Mutating a nanobody against the competence protein TfoX

The starting design was a 125-residue nanobody (VHH) that had no reliably predicted position on its target, the competence protein TfoX from Petrocella (possibly a single domain of it). Nothing was measured in a lab: the structures were computed, and each outcome was called from a prediction model's rating of the interface.

Target sequence: MRVSNLVNIGPKLESLLNEVGIHEAEKLREIGSVEATYLLYQKDKDCMDKLFALEGAIRGVRWHNIQHEEKIRLKQSFDERCMNMNG

Starting design: DVQLVESGGGSVQAGGSLRLSCAASGKSPSDYIIGWFRQAPGKEREGVAAGFVSVGVIYYADSVKGRFTVSLDNAENTVYLQMNSLKPEDTALYYCAARDKKYPPTFRASEYDYWGQGTQVTVSS

Co-folded model of the target and the binder:
């Protein structure tokens, strides 16, 4: 199943995901929203704002329906991911 | 629990190639984050590659990027490290390692729970 079949993912975000080798919803679910955003962020720092869209896509919910506390934890996880590859 | 056994190490001339194998048993390597690490004498263990072998999302250290490639033979439960354009600086004991897939890929060796015993790679000039 293509990633654009998921909620929150239109043609533009699908194109960005394809550029980093994520063509299928199954691959996106396996690596998770934080890792997928990290892959995009390595190419374009403006892509950090895709985190909630990708998490919502994995869960099947519109991104603005993700609870505030959960958004905070996701952003923290993303920030930690950006710092952790080398230790 | 997963058990890991590396093989395929040896001696080659600079510019040569080797393919290391990491045979997994007990569990599939698809269930883990797989990392490849190396340790040269007198140096700290360093990560060379780590990622999700089941879907081919692999991160490489800058020193090996473009020369090393990780792949999976799912039917054989074996992860490979293809090493091309080898340099004397690649001489090391090479390990494969696994961590729970709920955690992200990392080059921090202390974050990996399961380790093989290593296979020696020697690159002569």

Residues are numbered sequentially along each chain, not by an antibody scheme. Mutations were all in the nanobody, and each candidate was made from and compared with the baseline, the best design up to that point.

Candidate 1. V57W, in CDR2, was predicted to weaken binding. It replaced a small branched side chain with a large aromatic one. Neither version settled on the target, so no contact accounted for the drop.

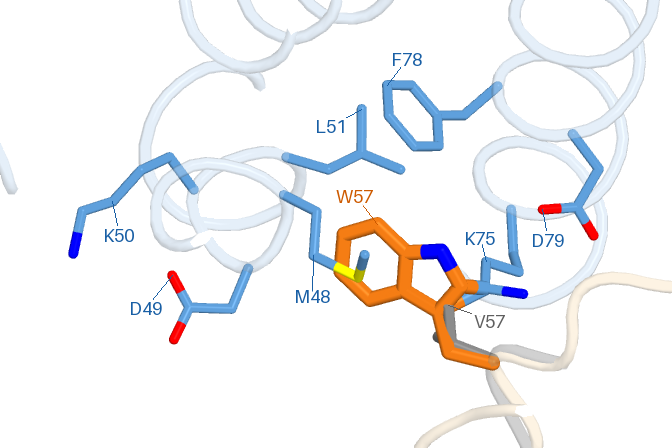
V57W with the old binder laid onto the new pose, showing the old side chain in gray, the new one in orange and target residues, including Met48, Lys75 and Phe78, in blue. Throughout, dashed lines are the polar contacts of just the one model drawn; the text counts only contacts that most of the models share.

Candidate 2. F107N, in CDR3, was inferior by the score. A hydrophobic ring gave way to a small polar amide. Lost nonpolar surface may have mattered, but the placement was uncertain before and after.

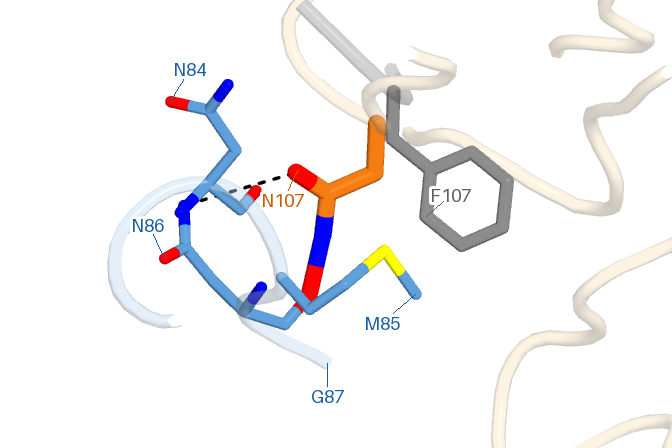
F107N with target Asn84, Met85, Asn86 and Gly87.

Candidate 3. Y59M, in CDR2, was expected to be a weaker binder. Methionine kept some hydrophobic bulk but lacked tyrosine's ring and hydrogen-bonding hydroxyl. There were no dependable contacts to compare.

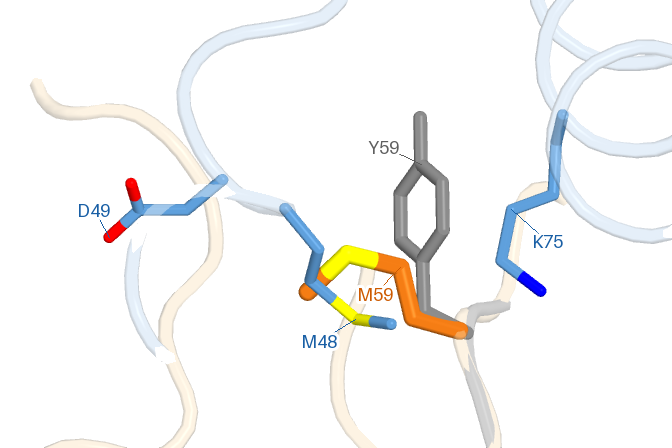
Y59M with target Met48, Asp49 and Lys75, the old binder laid onto the new pose.

Candidate 4. F107I was predicted to be harmful, and the nanobody remained without a clear site. Isoleucine is hydrophobic, so polarity alone seemed an unlikely explanation for the losses at this position.

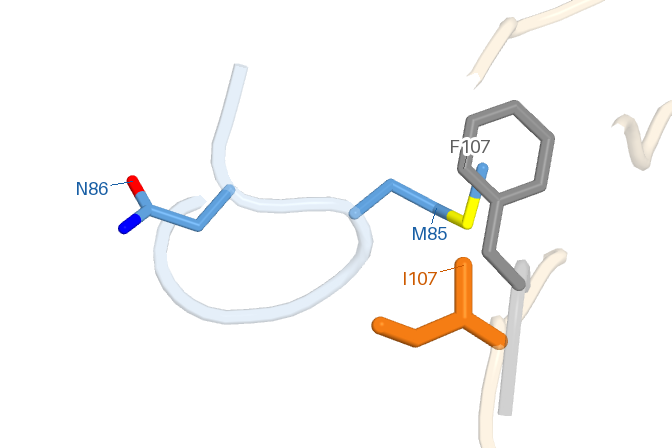
F107I with target Met85 and Asn86.

Candidate 5. Y59D was predicted to bind more weakly, again with no trustworthy pose. Aspartate and methionine differ greatly, but both removed the phenol group, which hinted that tyrosine itself was useful here.

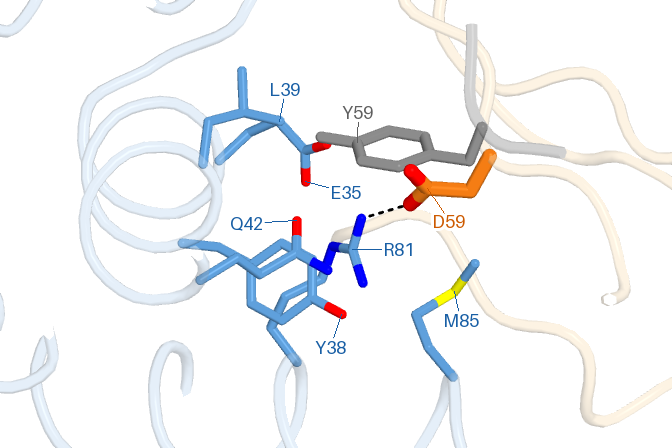
Y59D with target residues including Glu35, Tyr38, Arg81 and Met85.

Candidate 6. P105W, in CDR3, was inferior by the score. It lifted proline's constraint on the backbone and added the largest side chain, but the model still could not place the nanobody with confidence.

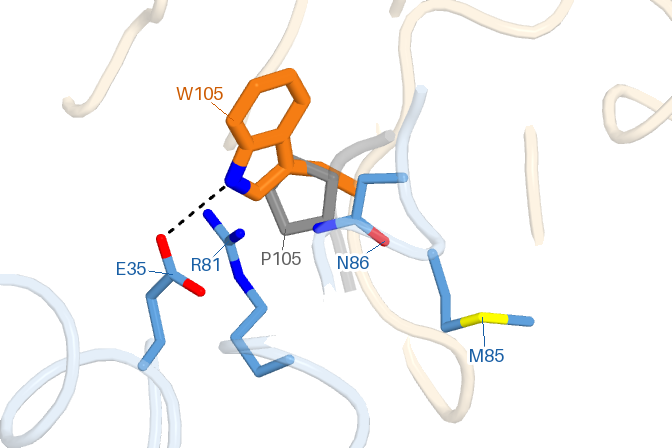
P105W with target Glu35, Arg81, Met85 and Asn86.

Candidate 7. V57A was predicted to be harmful. With both a smaller and a larger residue now behind valine, an intermediate size seemed preferable, though the unresolved poses offered no structural support.

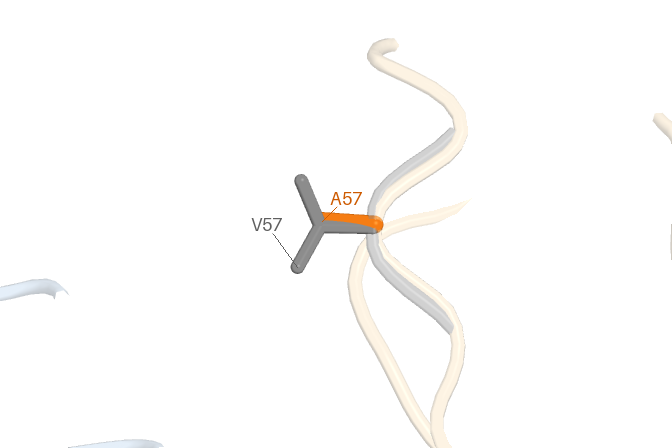
V57A with the old binder laid onto the new pose and no target residue close enough to draw.

Candidate 8. R108N, in CDR3, was predicted to be harmless, scoring about level with the baseline. Removing the positive charge left the docking unresolved, so this said little about the role of arginine in a formed interface. The mutation was not kept.

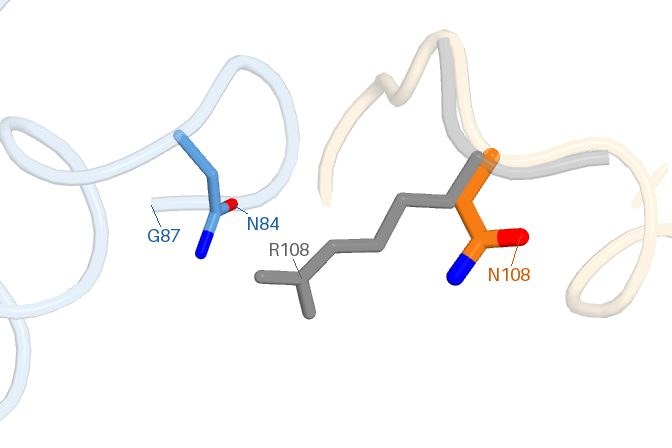
R108N with target Asn84 and Gly87.

Candidate 9. F107V was expected to be a weaker binder and gave no reliable contacts. Like asparagine and isoleucine, valine is smaller than phenylalanine and not aromatic, suggesting that the ring's size or flat shape counted.

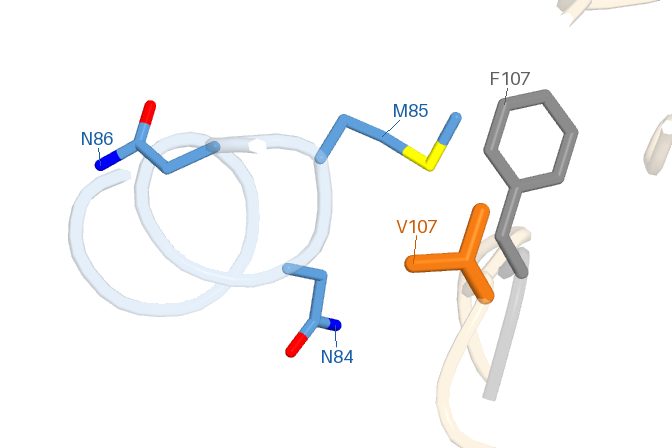
F107V with target Asn84, Met85 and Asn86.

Candidate 10. P105L was predicted to strengthen binding greatly. Where the proline version had no definite placement, Leu105 rested against target Arg81 and its backbone hydrogen-bonded to target Asn84. An arginine's long carbon stem can offer a good surface for an aliphatic side chain. Replacing proline may also have freed the loop, but tryptophan had done that without benefit, so leucine's size and shape probably mattered. P105L became the baseline.

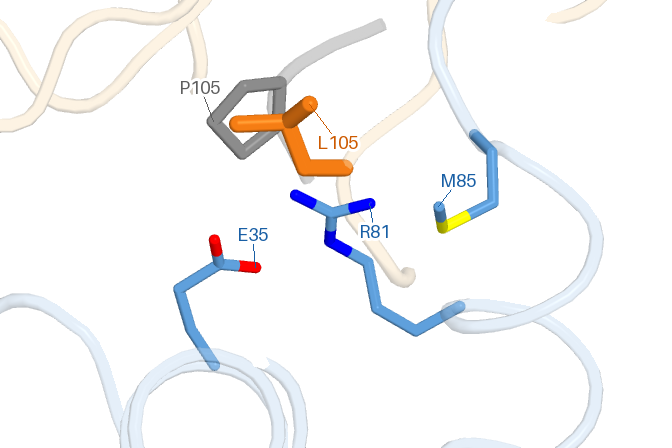
P105L with target Glu35, Arg81 and Met85.

Candidate 11. K101D, in CDR3, was predicted to bind far more weakly. Lys101 had formed a salt bridge with target Glu30, and with aspartate the nanobody lost its defined pose. The charge reversal probably turned an attraction into a repulsion.

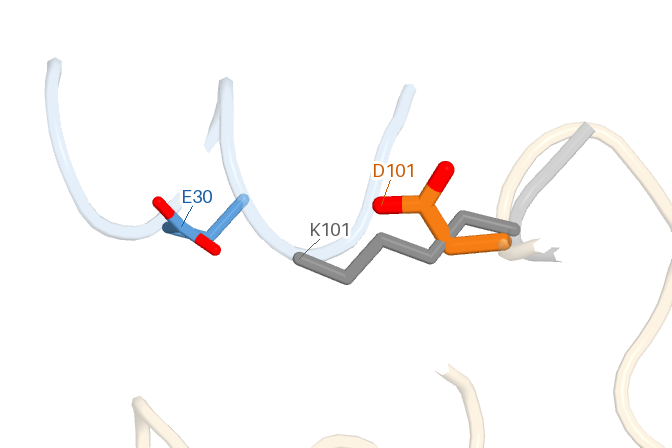
K101D with target Glu30, the variant laid onto the earlier design's pose.

Candidate 12. G56D, in CDR2, was superior by the score. Neither glycine nor aspartate touched the target consistently, so direct contacts did not explain the gain. Aspartate may have steadied the loop by restricting a flexible position. The baseline became P105L + G56D.

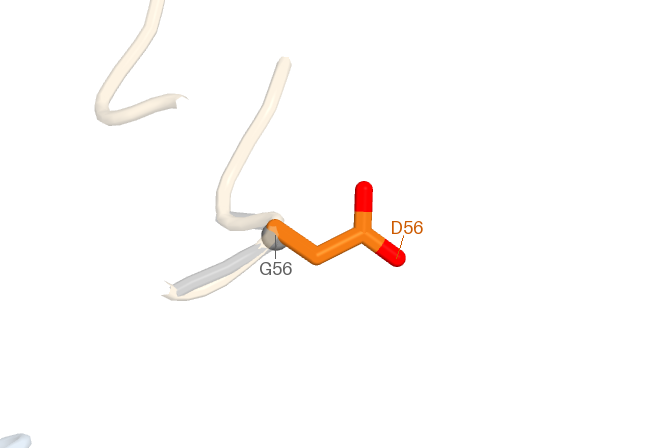
G56D, with no target residue close enough to draw.

Candidate 13. F52Q, in CDR2, was predicted to be very harmful. Phe52 had lain against target Ile31 and Glu35, whereas the glutamine variant could not be placed reliably. A flexible polar amide was presumably a poor substitute for a ring covering the isoleucine and the carbon portion of the glutamate.

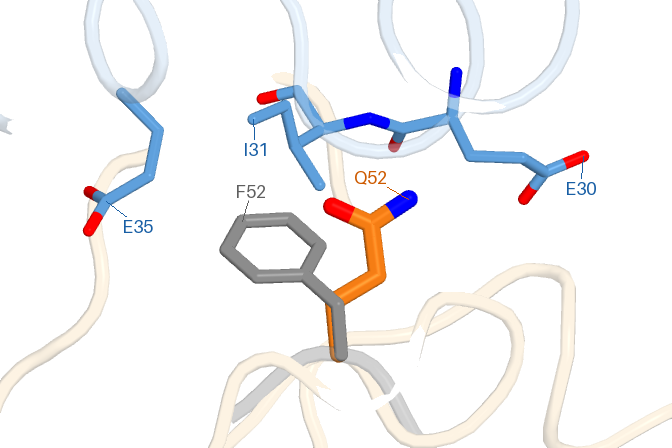
F52Q with target Glu30, Ile31 and Glu35, the variant laid onto the earlier design's pose.

Candidate 14. F52R was expected to be a much weaker binder. The nanobody adopted a different pose, in which Arg52 formed a salt bridge with target Asp79 but lay near the like charge of target Lys75. The new ion pair apparently did not make up for leaving Ile31 and Glu35. Both substitutions pointed to a need for hydrophobic packing at position 52.

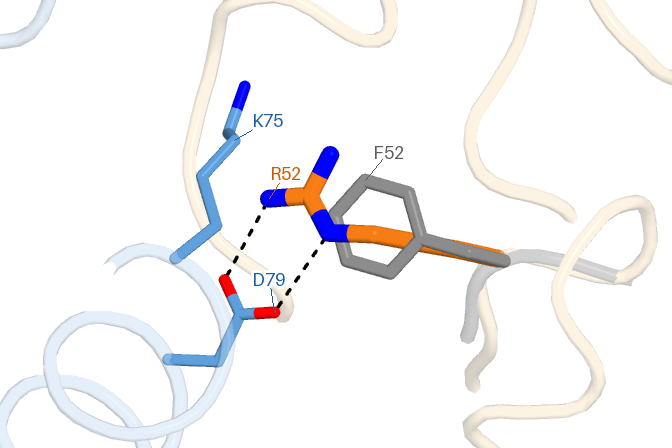
F52R with target Lys75 and Asp79, the old binder laid onto the new pose.

Candidate 15. L105G was far inferior by the score. The interface in which Leu105 met target Arg81 and Asn84 was no longer confidently predicted. Glycine can make backbone hydrogen bonds too, so the loss more likely came from the missing side chain or a looser loop.

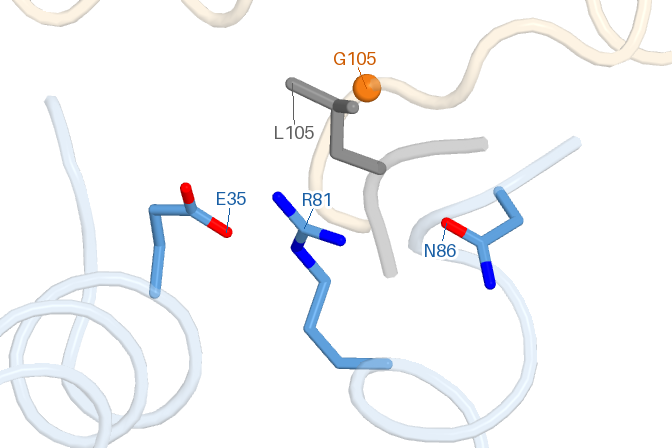
L105G with target Glu35, Arg81 and Asn86.

Candidate 16. F107L was predicted to weaken binding sharply. Phe107 had sat against target Asn86 and Gly87, and with leucine the pose became uncertain. A flat ring can lie closely along the exposed backbone around a glycine, which may explain why none of the four nonaromatic replacements matched it.

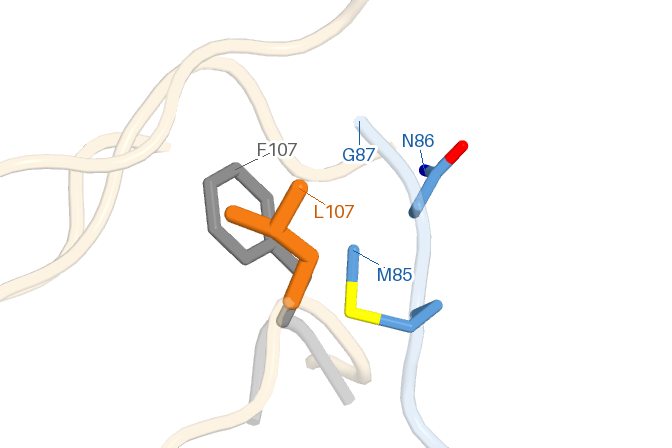
F107L with target Met85, Asn86 and Gly87.

The best design overall was P105L + G56D, from candidate 12. It had a confidently modelled interface and was predicted to bind far more tightly than the start.

Final design: DVQLVESGGGSVQAGGSLRLSCAASGKSPSDYIIGWFRQAPGKEREGVAAGFVSVDVIYYADSVKGRFTVSLDNAENTVYLQMNSLKPEDTALYYCAARDKKYPLTFRASEYDYWGQGTQVTVSS

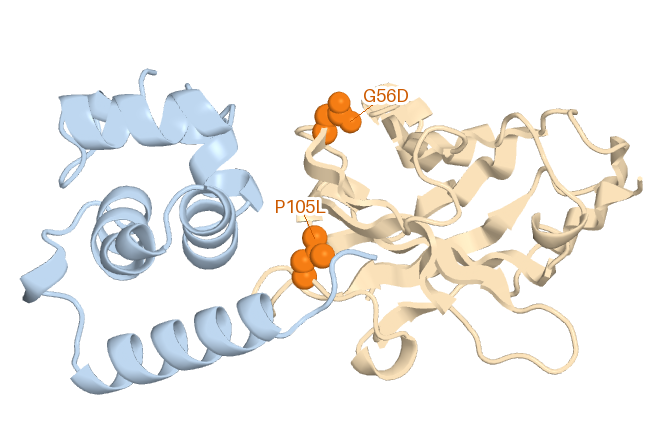
The whole final complex, with the target in pale blue, the binder in pale orange and the side chains changed by P105L + G56D as orange spheres.

The predictions favored a binder that covered two neighboring areas of TfoX. The first was the helical surface formed by target Lys27, Glu30, Ile31 and Glu35. It called for a hydrophobic ring at binder position 52, against Ile31 and Glu35, and a positive side chain at 101, paired with Glu30. In the final model, binder Ser54 also hydrogen-bonded to Glu30, Val55 contacted Lys27 and Glu30, and Val57 contacted Ile31. Binder Tyr59 hydrogen-bonded to Glu35 and lay against both it and target Asn86.

The second area was the helix carrying target Ser77, Glu80 and Arg81, with the terminal loop after it. Here the predictions favored a medium-sized aliphatic residue, leucine, at binder position 105 against Arg81, and phenylalanine at 107 over Asn86 and Gly87. Binder Pro104 rested on the helix, framework Ala61 reached Gly87, and Arg108 joined the Leu105 backbone in hydrogen-bonding to target Asn84. Aspartate was preferred to glycine at binder position 56 despite making no steady contact. Binder Glu111 remained near the like charge of target Glu80, and no candidate tested it.

The predictions argued most strongly against a negative charge at 101, a polar or charged residue at 52, glycine or proline at 105, and loss of the ring at 107. Tryptophan at 105, a much larger or smaller residue at 57 and removal of the tyrosine at 59 were also disfavored, although those were tried only on a design with no settled pose.